# Mutating a nanobody against an Alicyclobacillus phycobilisome protein

The target was a phycobilisome protein from Alicyclobacillus.

Target sequence: MDAAEMEWARSVVESMYADHPELYDRYGERGREKCLEDNLHHVRHLRTCYELQDARFFVDYARWLDGILRAHGMETEHLLDNFRRMLDTVASVSSLSAAERTWYTSCLHQACEMLRVRQEG

Starting nanobody sequence: QVQLVESGGGLVQAGGSLRLSCAASRYIDNPLLSAWFRRAPGKEREFVAAIFVDDDRTYYADSVKGRFTISRDHAKNTVSLQMNSLRPEDTAVYYCAIETYRDDGGTLVLEDYWGQGTRVTVSA

Predicted starting complex, target first:
């Protein structure tokens, strides 16, 4: 993972905490560190999705993660908000090729749609 | 720290077969997926195959579809890669990876474990 992708993950986490300052009160600094680690995992799985040329890989990852988070009392909206922020900012990641941006966008969009359905169903 | 150890690499003639295995230095609880990657001389590391624990759904790079099979042994918690119809372009160092979830004092942690690699050489 290159420096621009790492900074992307950091910026996504910062935007989540800027809009949801109660996350500090609820989970502390340790929670923010874990949120960053999770976002680095999201980026790595997006790269694998690109290498596979198969968005289902990322959607399966997202479904599994949502199931774990829900089992631990977190709502699907948390993961959906995370992925939406990634989707909204992926075009600005300077190190991605056009093909990588296209694939990351497709994977994130499909994962968001899957999560939205689970949230509303 | 959990360490993954690959085995089964070696020298084989084109058209031959090898089976790679990956074992953890200790039991890994709640694995999500296991995967194989490879790095050929002078090239970047590339994805080969993955298997998801919950339903054994598999994914393969186009270059190995139909020739390689990833599988898990649930009792031993090991992952294997059966490589058939090997070609010289399959020559690489093969790495095992396992991703897991664990509860670290009430905080969920995604962990990646990687092996040091096993060398596969396919001669013409």
């Amino acid at each position: 993972m290159d420096a621009a992708e790492m900074e992307w993950a950091r910026s996504v986490v910062e935007s989540m905490y800027a809009d949801h300052p109660e996350l500090y009160d609820r989970y502390g600094e340790r929670g923010r560190e874990k949120c960053l680690e999770d976002n680095l995992h999201h980026v790595r799985h997006l790269r694998t999705c690109y290498e596979l040329q198969d968005a289902r890989f990322f959607v399966d990852y997202a479904r599994w993660l949502d199931g774990i988070l829900r089992a631990h009392g977190m709502e699907t909206e948390h993961l959906l908000d995370n992925f939406r922020r990634m989707l909204d900012t992926v075009a600005s990641v300077s190190s991605l090729s056009a093909a990588e941006r296209t694939w990351y966008t497709s994977c994130l969009h499909q994962a968001c749609e899957m999560l939205r359905v689970r949230q509303e169903g | 720290q959990v360490q993954l150890v690959e085995s089964g690499g070696g020298l084989v003639q084109a058209g031959g077969s090898l089976r790679l295995s990956c074992a953890a230095s200790r039991y890994i609880d709640n694995p999500l997926l296991s995967a194989w990657f490879r790095r050929a001389p002078g090239k970047e590391r590339e994805f080969v195959a993955a298997i998801f624990v919950d339903d054994d759904r598999t994914y393969y790079a186009d270059s190995v579809k139909g020739r390689f099979t990833i599988s898990r042994d649930h009792a031993k918690n090991t992952v294997s890669l059966q490589m058939n119809s090997l070609r010289p372009e399959d020559t690489a160092v093969y790495y095992c990876a396992i991703e897991t979830y664990r509860d670290d004092g009430g905080t969920l942690v995604l962990e990646d474990y990687w092996g040091q690699g096993t060398r596969v050489t396919v001669s013409a």

All structures and outcomes here were computational predictions, and none came from an experiment.

## 1. D103Y

Looked at D103Y first, and the predicted call was enhanced binding. In the binder's CDR3, D103 had only grazed target H72, whereas tyrosine packed against it. An aromatic ring probably offered the histidine a broader surface than the short carboxylate had. Other contacts shifted too, with binder L110 gaining target L65 and binder Y101 losing target W64. The mutant became the incumbent.

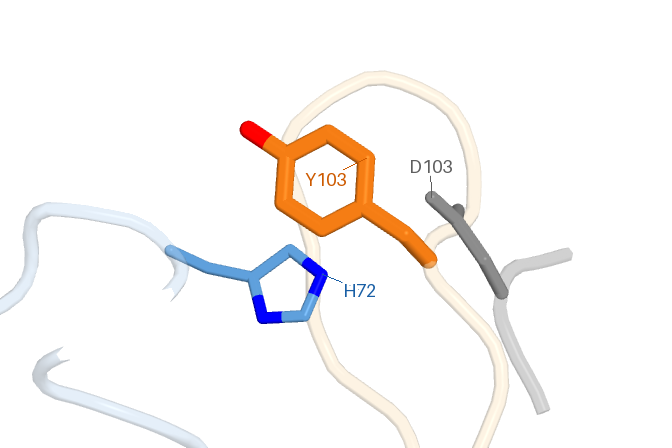
D103Y beside target H72, with the old side chain in gray, the new one in orange and the target in blue. The close-ups each come from a single predicted structure, whose polar contacts are dashed; a bond that most other predictions lack is treated as absent in the text.

## 2. E99S

Here's what E99S did to this binder: it left predicted affinity about unchanged. CDR3 residue E99 had hydrogen-bonded to target H45, and serine bonded to target R44 instead. One polar contact may simply have compensated for the other. The incumbent kept E99.

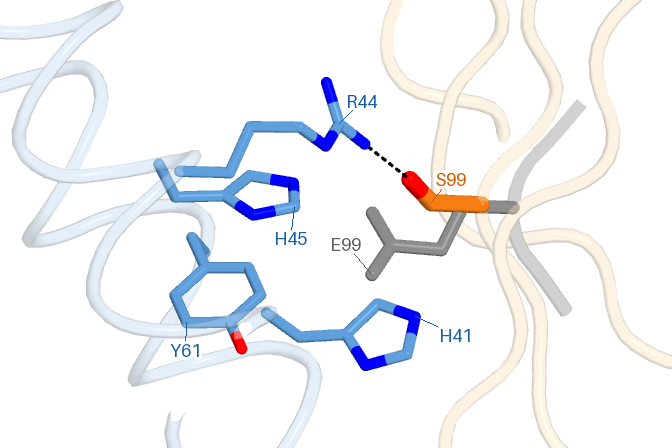
E99S with target H41, R44, H45 and Y61.

## 3. V109Y

Mutant V109Y; predicted target binding was enhanced. Both valine and tyrosine at this CDR3 position rested against target K34, though the ring may have covered more of the lysine's hydrocarbon stem. Elsewhere, binder E99 gained packing with target H45, and binder L108 with target M74, so part of the benefit could have been indirect. V109Y joined D103Y in the incumbent.

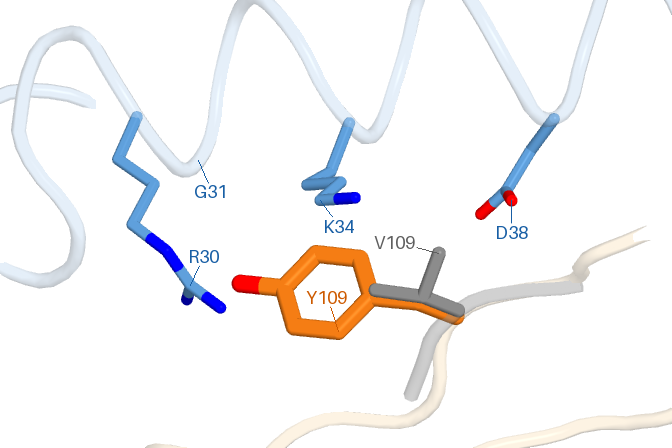
V109Y with target R30, G31, K34 and D38.

## 4. L32M

L32M was predicted to make the binder neither tighter nor looser than the incumbent. In CDR1, leucine had lain against target W64, and methionine reached both W64 and Y61. Meanwhile, binder E99 lost its packing with target H45. Either hydrophobic side chain seemed to suit this aromatic patch, and L32 stayed.

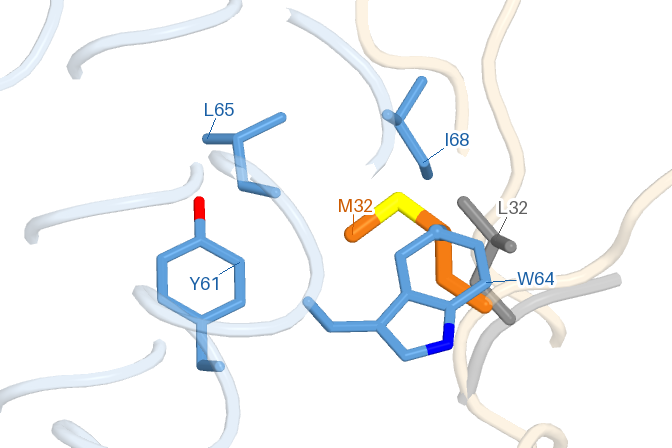
L32M with target Y61, W64, L65 and I68.

## 5. Y59N

With Y59N, the modelled complex seemed far more loosely bound. Binder Y59, in CDR2, had packed against target L52 and F57 while hydrogen-bonding to target D60. The mutant could not be placed reliably on the target, so its contacts were unknown. Asparagine presumably lacked the reach and nonpolar surface to replace the ring. The mutation was dropped.

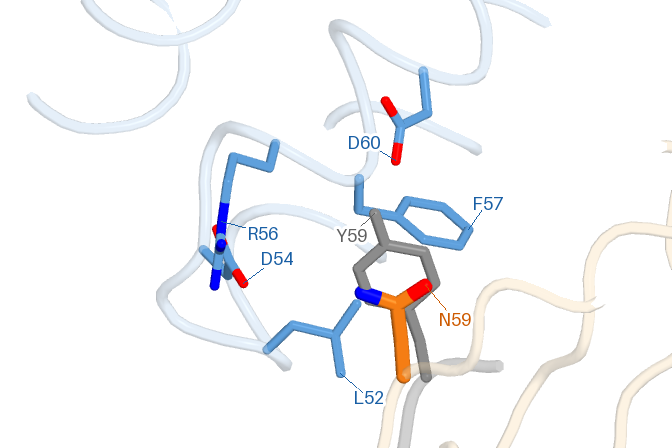
Y59N with target L52, D54, R56, F57 and D60.

## 6. L33Y

Next to the incumbent, the L33Y variant was predicted to bind the target better. Leucine at this CDR1 position had contacted target F57. Tyrosine kept that contact and added both packing and a hydrogen bond with target H45, suggesting that a ring with a polar tip suited this partly nonpolar, partly polar site.

Some contacts were lost, including the hydrogen bond from binder E99 to that same histidine and the salt bridge from binder D104 to target R30. L33Y was carried forward.

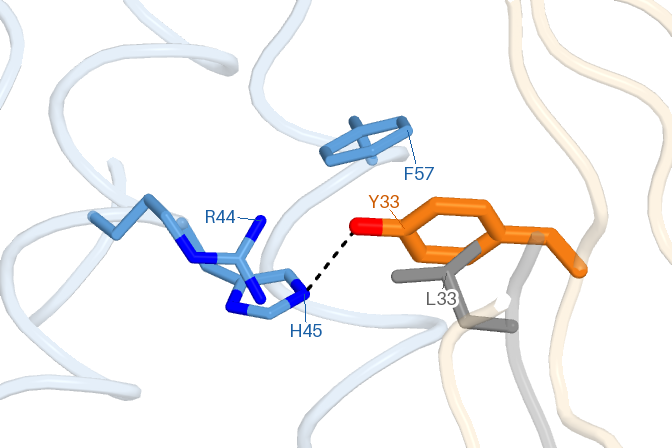
L33Y with target R44, H45 and F57.

## 7. Y103R

Looked at Y103R next, and the predicted call was reduced binding. Arginine still lay against target H72, but binder Y101 lost its contact with that histidine, and binder E99 lost a salt bridge to target R44. The flexible, charged chain may have supported the surrounding CDR3 less well than the ring. Y103 was retained.

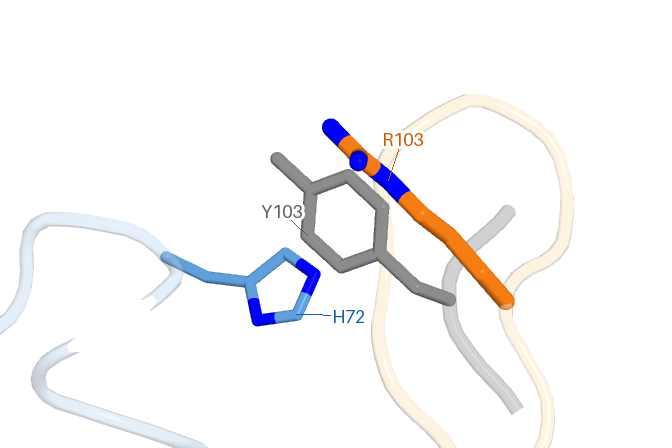
Y103R beside target H72.

## 8. Y59L

Here's what Y59L did to this binder: it lowered predicted affinity. Leucine preserved the CDR2 packing against target L52 and F57 but lost the contact with target D54 and the hydrogen bond to target D60. The penalty was smaller than with asparagine, which suggested that hydrophobic bulk did part of tyrosine's job, with its reach and hydroxyl supplying more. The incumbent stood.

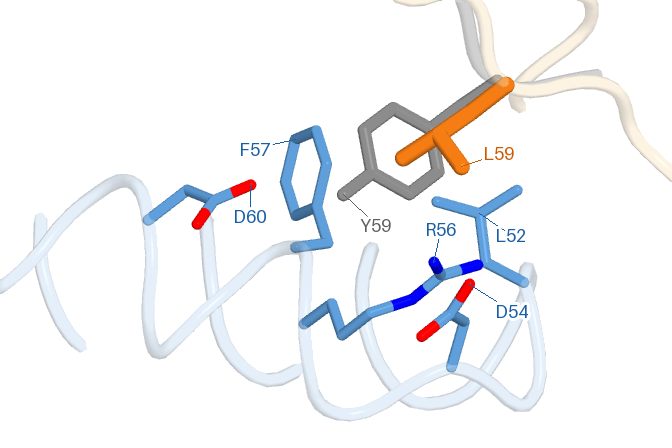
Y59L with target L52, D54, R56, F57 and D60.

## 9. Y103L/L108W

Mutant Y103L/L108W; predicted target binding was greatly diminished. In CDR3, leucine at 103 gave up target H72 and found no stable partner. Binder L108 had packed against target I68 and M74 and made a backbone hydrogen bond to target K34. Tryptophan kept M74 and picked up H72, but lost the other two.

Removing one ring or crowding in another could each have hurt, and the paired mutations left the cause unresolved. Neither was kept.

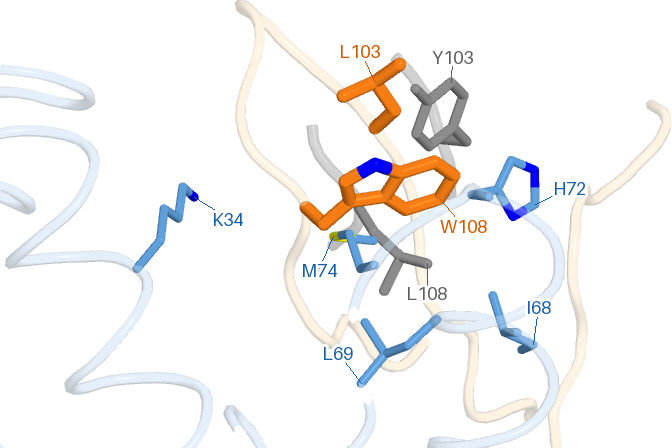
Y103L/L108W with target K34, I68, L69, H72 and M74.

## 10. Y59K/D112L

Y59K/D112L was predicted to make the binder far looser than the incumbent. Binder Y59 had contacted target L52, D54, F57 and D60, while D112 in CDR3 had touched target H41 and formed a salt bridge with target R44. No trustworthy arrangement emerged for the mutant complex. Losing both the ring and the carboxylate plausibly weakened separate parts of the interface, though their shares were unknown. Both mutations were discarded.

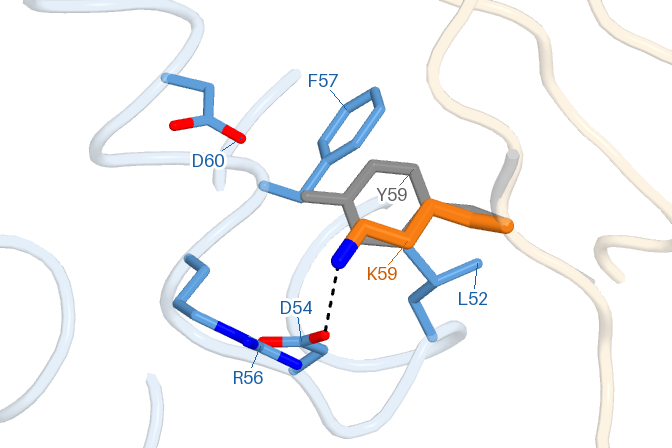
Y59K with target L52, D54, R56, F57 and D60.

## 11. P31S/E111Y

With P31S/E111Y, the modelled complex seemed more tightly bound. Before and after, CDR1 position 31 only brushed target W64, and CDR3 position 111 only brushed target H41, so their own contacts did not explain the gain.

Elsewhere, binder N30 gained a backbone hydrogen bond to target W64, and binder D104 gained a backbone hydrogen bond and a salt bridge to target R30. Binder L108 lost its backbone bond to target K34. The loops may have settled differently, but neither mutation could be credited alone. Both entered the incumbent.

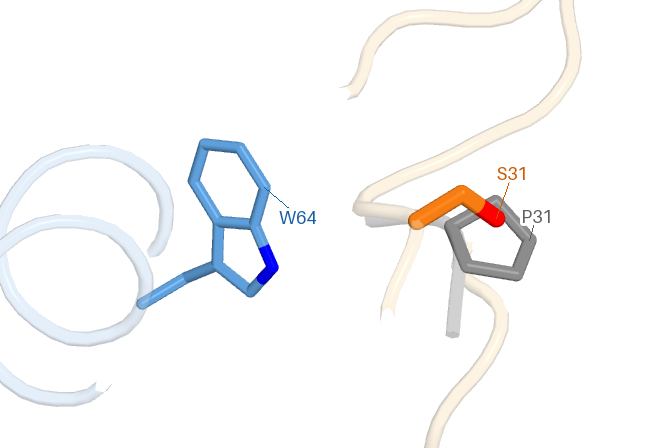
P31S beside target W64.

## 12. Y101E

Next to the incumbent, the Y101E variant was predicted to bind far worse. Y101 in CDR3 had spanned target W64, I68 and H72, and glutamate reached only W64 and I68. Besides losing the histidine, it put a charge against nonpolar side chains, probably at a cost in desolvation. Y101 stayed.

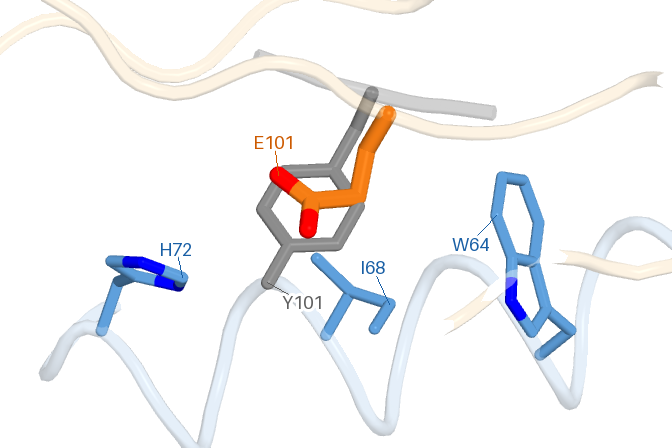
Y101E with target W64, I68 and H72.

## 13. N30V/L32V

Looked at N30V/L32V, and the predicted call was reduced binding. In CDR1, position 30 lost its backbone hydrogen bond to target W64 and made no lasting contact. The shorter valine at 32 held target W64 but no longer reached target Y61. Either loss could have mattered, as could the effect of β-branched residues on loop shape. The incumbent was unchanged.

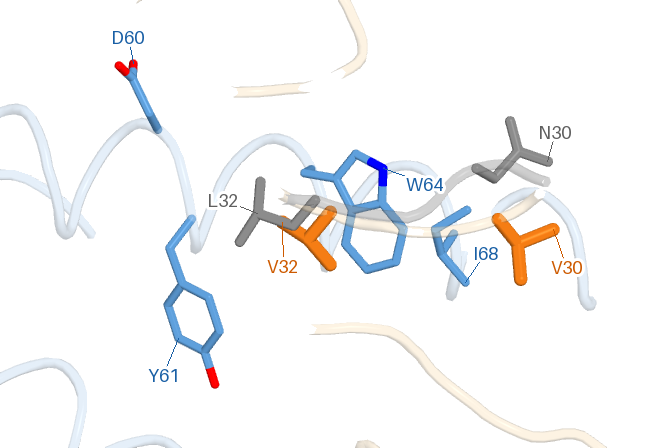
N30V/L32V with target D60, Y61, W64 and I68.

## 14. Y101P

Here's what Y101P did to this binder: it sharply lowered predicted affinity. Like glutamate, proline kept target W64 and I68 and lost target H72. Since an uncharged replacement also fared badly, the missing ring was the likeliest shared cause, although proline may also have strained the CDR3 backbone. The mutation was not kept.

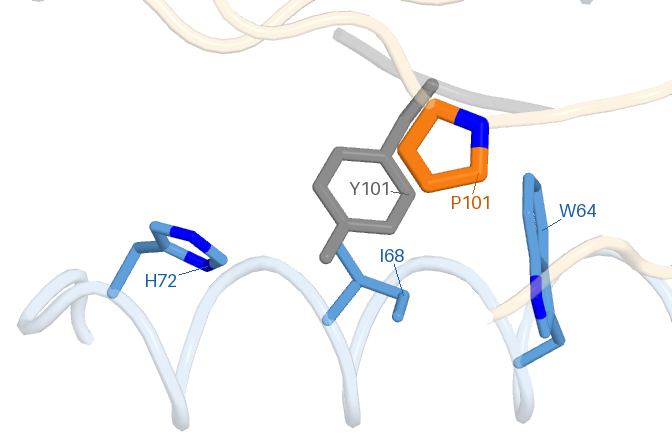
Y101P with target W64, I68 and H72.

## 15. L108D

Mutant L108D; predicted target binding was greatly diminished. The CDR3 leucine had nestled against target I68, H72 and M74, whereas aspartate made only glancing contact with target D38 and H72. A short, charged group was probably a poor match for this largely hydrophobic patch. Binder Y103 gained a hydrogen bond to target H72, but binder N30 and D104 lost their backbone bonds to the target. L108 was retained.

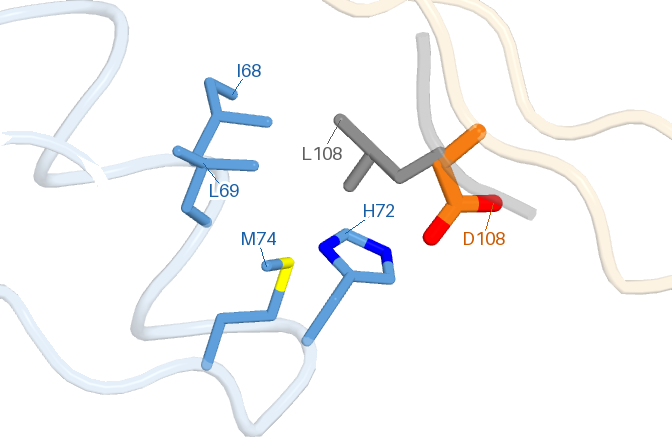
L108D with target I68, L69, H72 and M74.

## The final design

The best design was the incumbent from mutant 11, carrying P31S/L33Y/D103Y/V109Y/E111Y. It was predicted to bind far better than the starting nanobody, with a confidently modelled interface.

Final sequence: QVQLVESGGGLVQAGGSLRLSCAASRYIDNSLYSAWFRRAPGKEREFVAAIFVDDDRTYYADSVKGRFTISRDHAKNTVSLQMNSLRPEDTAVYYCAIETYRYDGGTLYLYDYWGQGTRVTVSA

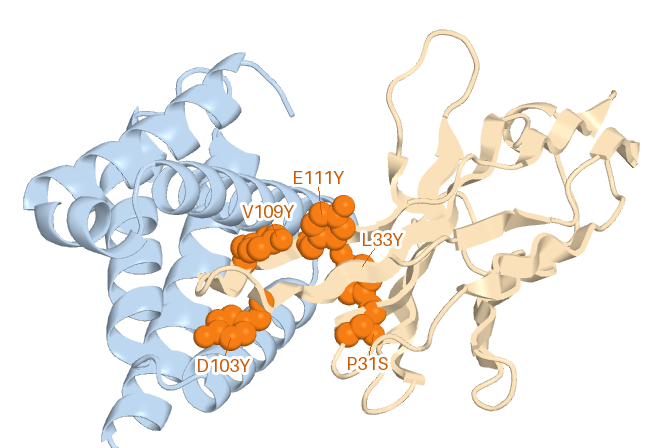
The whole final complex, with the target in pale blue, the binder in pale orange and the side chains that differ from the start as orange spheres.

## What this target wants from a binder

The predictions favored aromatic and hydrophobic side chains against target W64, I68, H72 and M74. On the binder, that meant tyrosines at 101 and 103 and leucine at 108, with leucine or methionine at 32 beside target Y61 and W64. Around target F57, they favored tyrosine at binder position 59, which also covered target L52, and at 33, which also hydrogen-bonded to target H45. Tyrosine was preferred over valine at binder position 109, against target K34.

The favored design also had salt bridges from binder R57, D104 and D112 to target D60, R30 and R44, respectively, though none was tested alone. Binder position 99 accepted glutamate or serine, and S31 and Y111 were supported only as a pair.

The predictions argued most strongly against giving up the binder's rings at 59 and 101 or placing aspartate at 108. They also disfavored arginine at 103 and the pairs Y103L/L108W and N30V/L32V.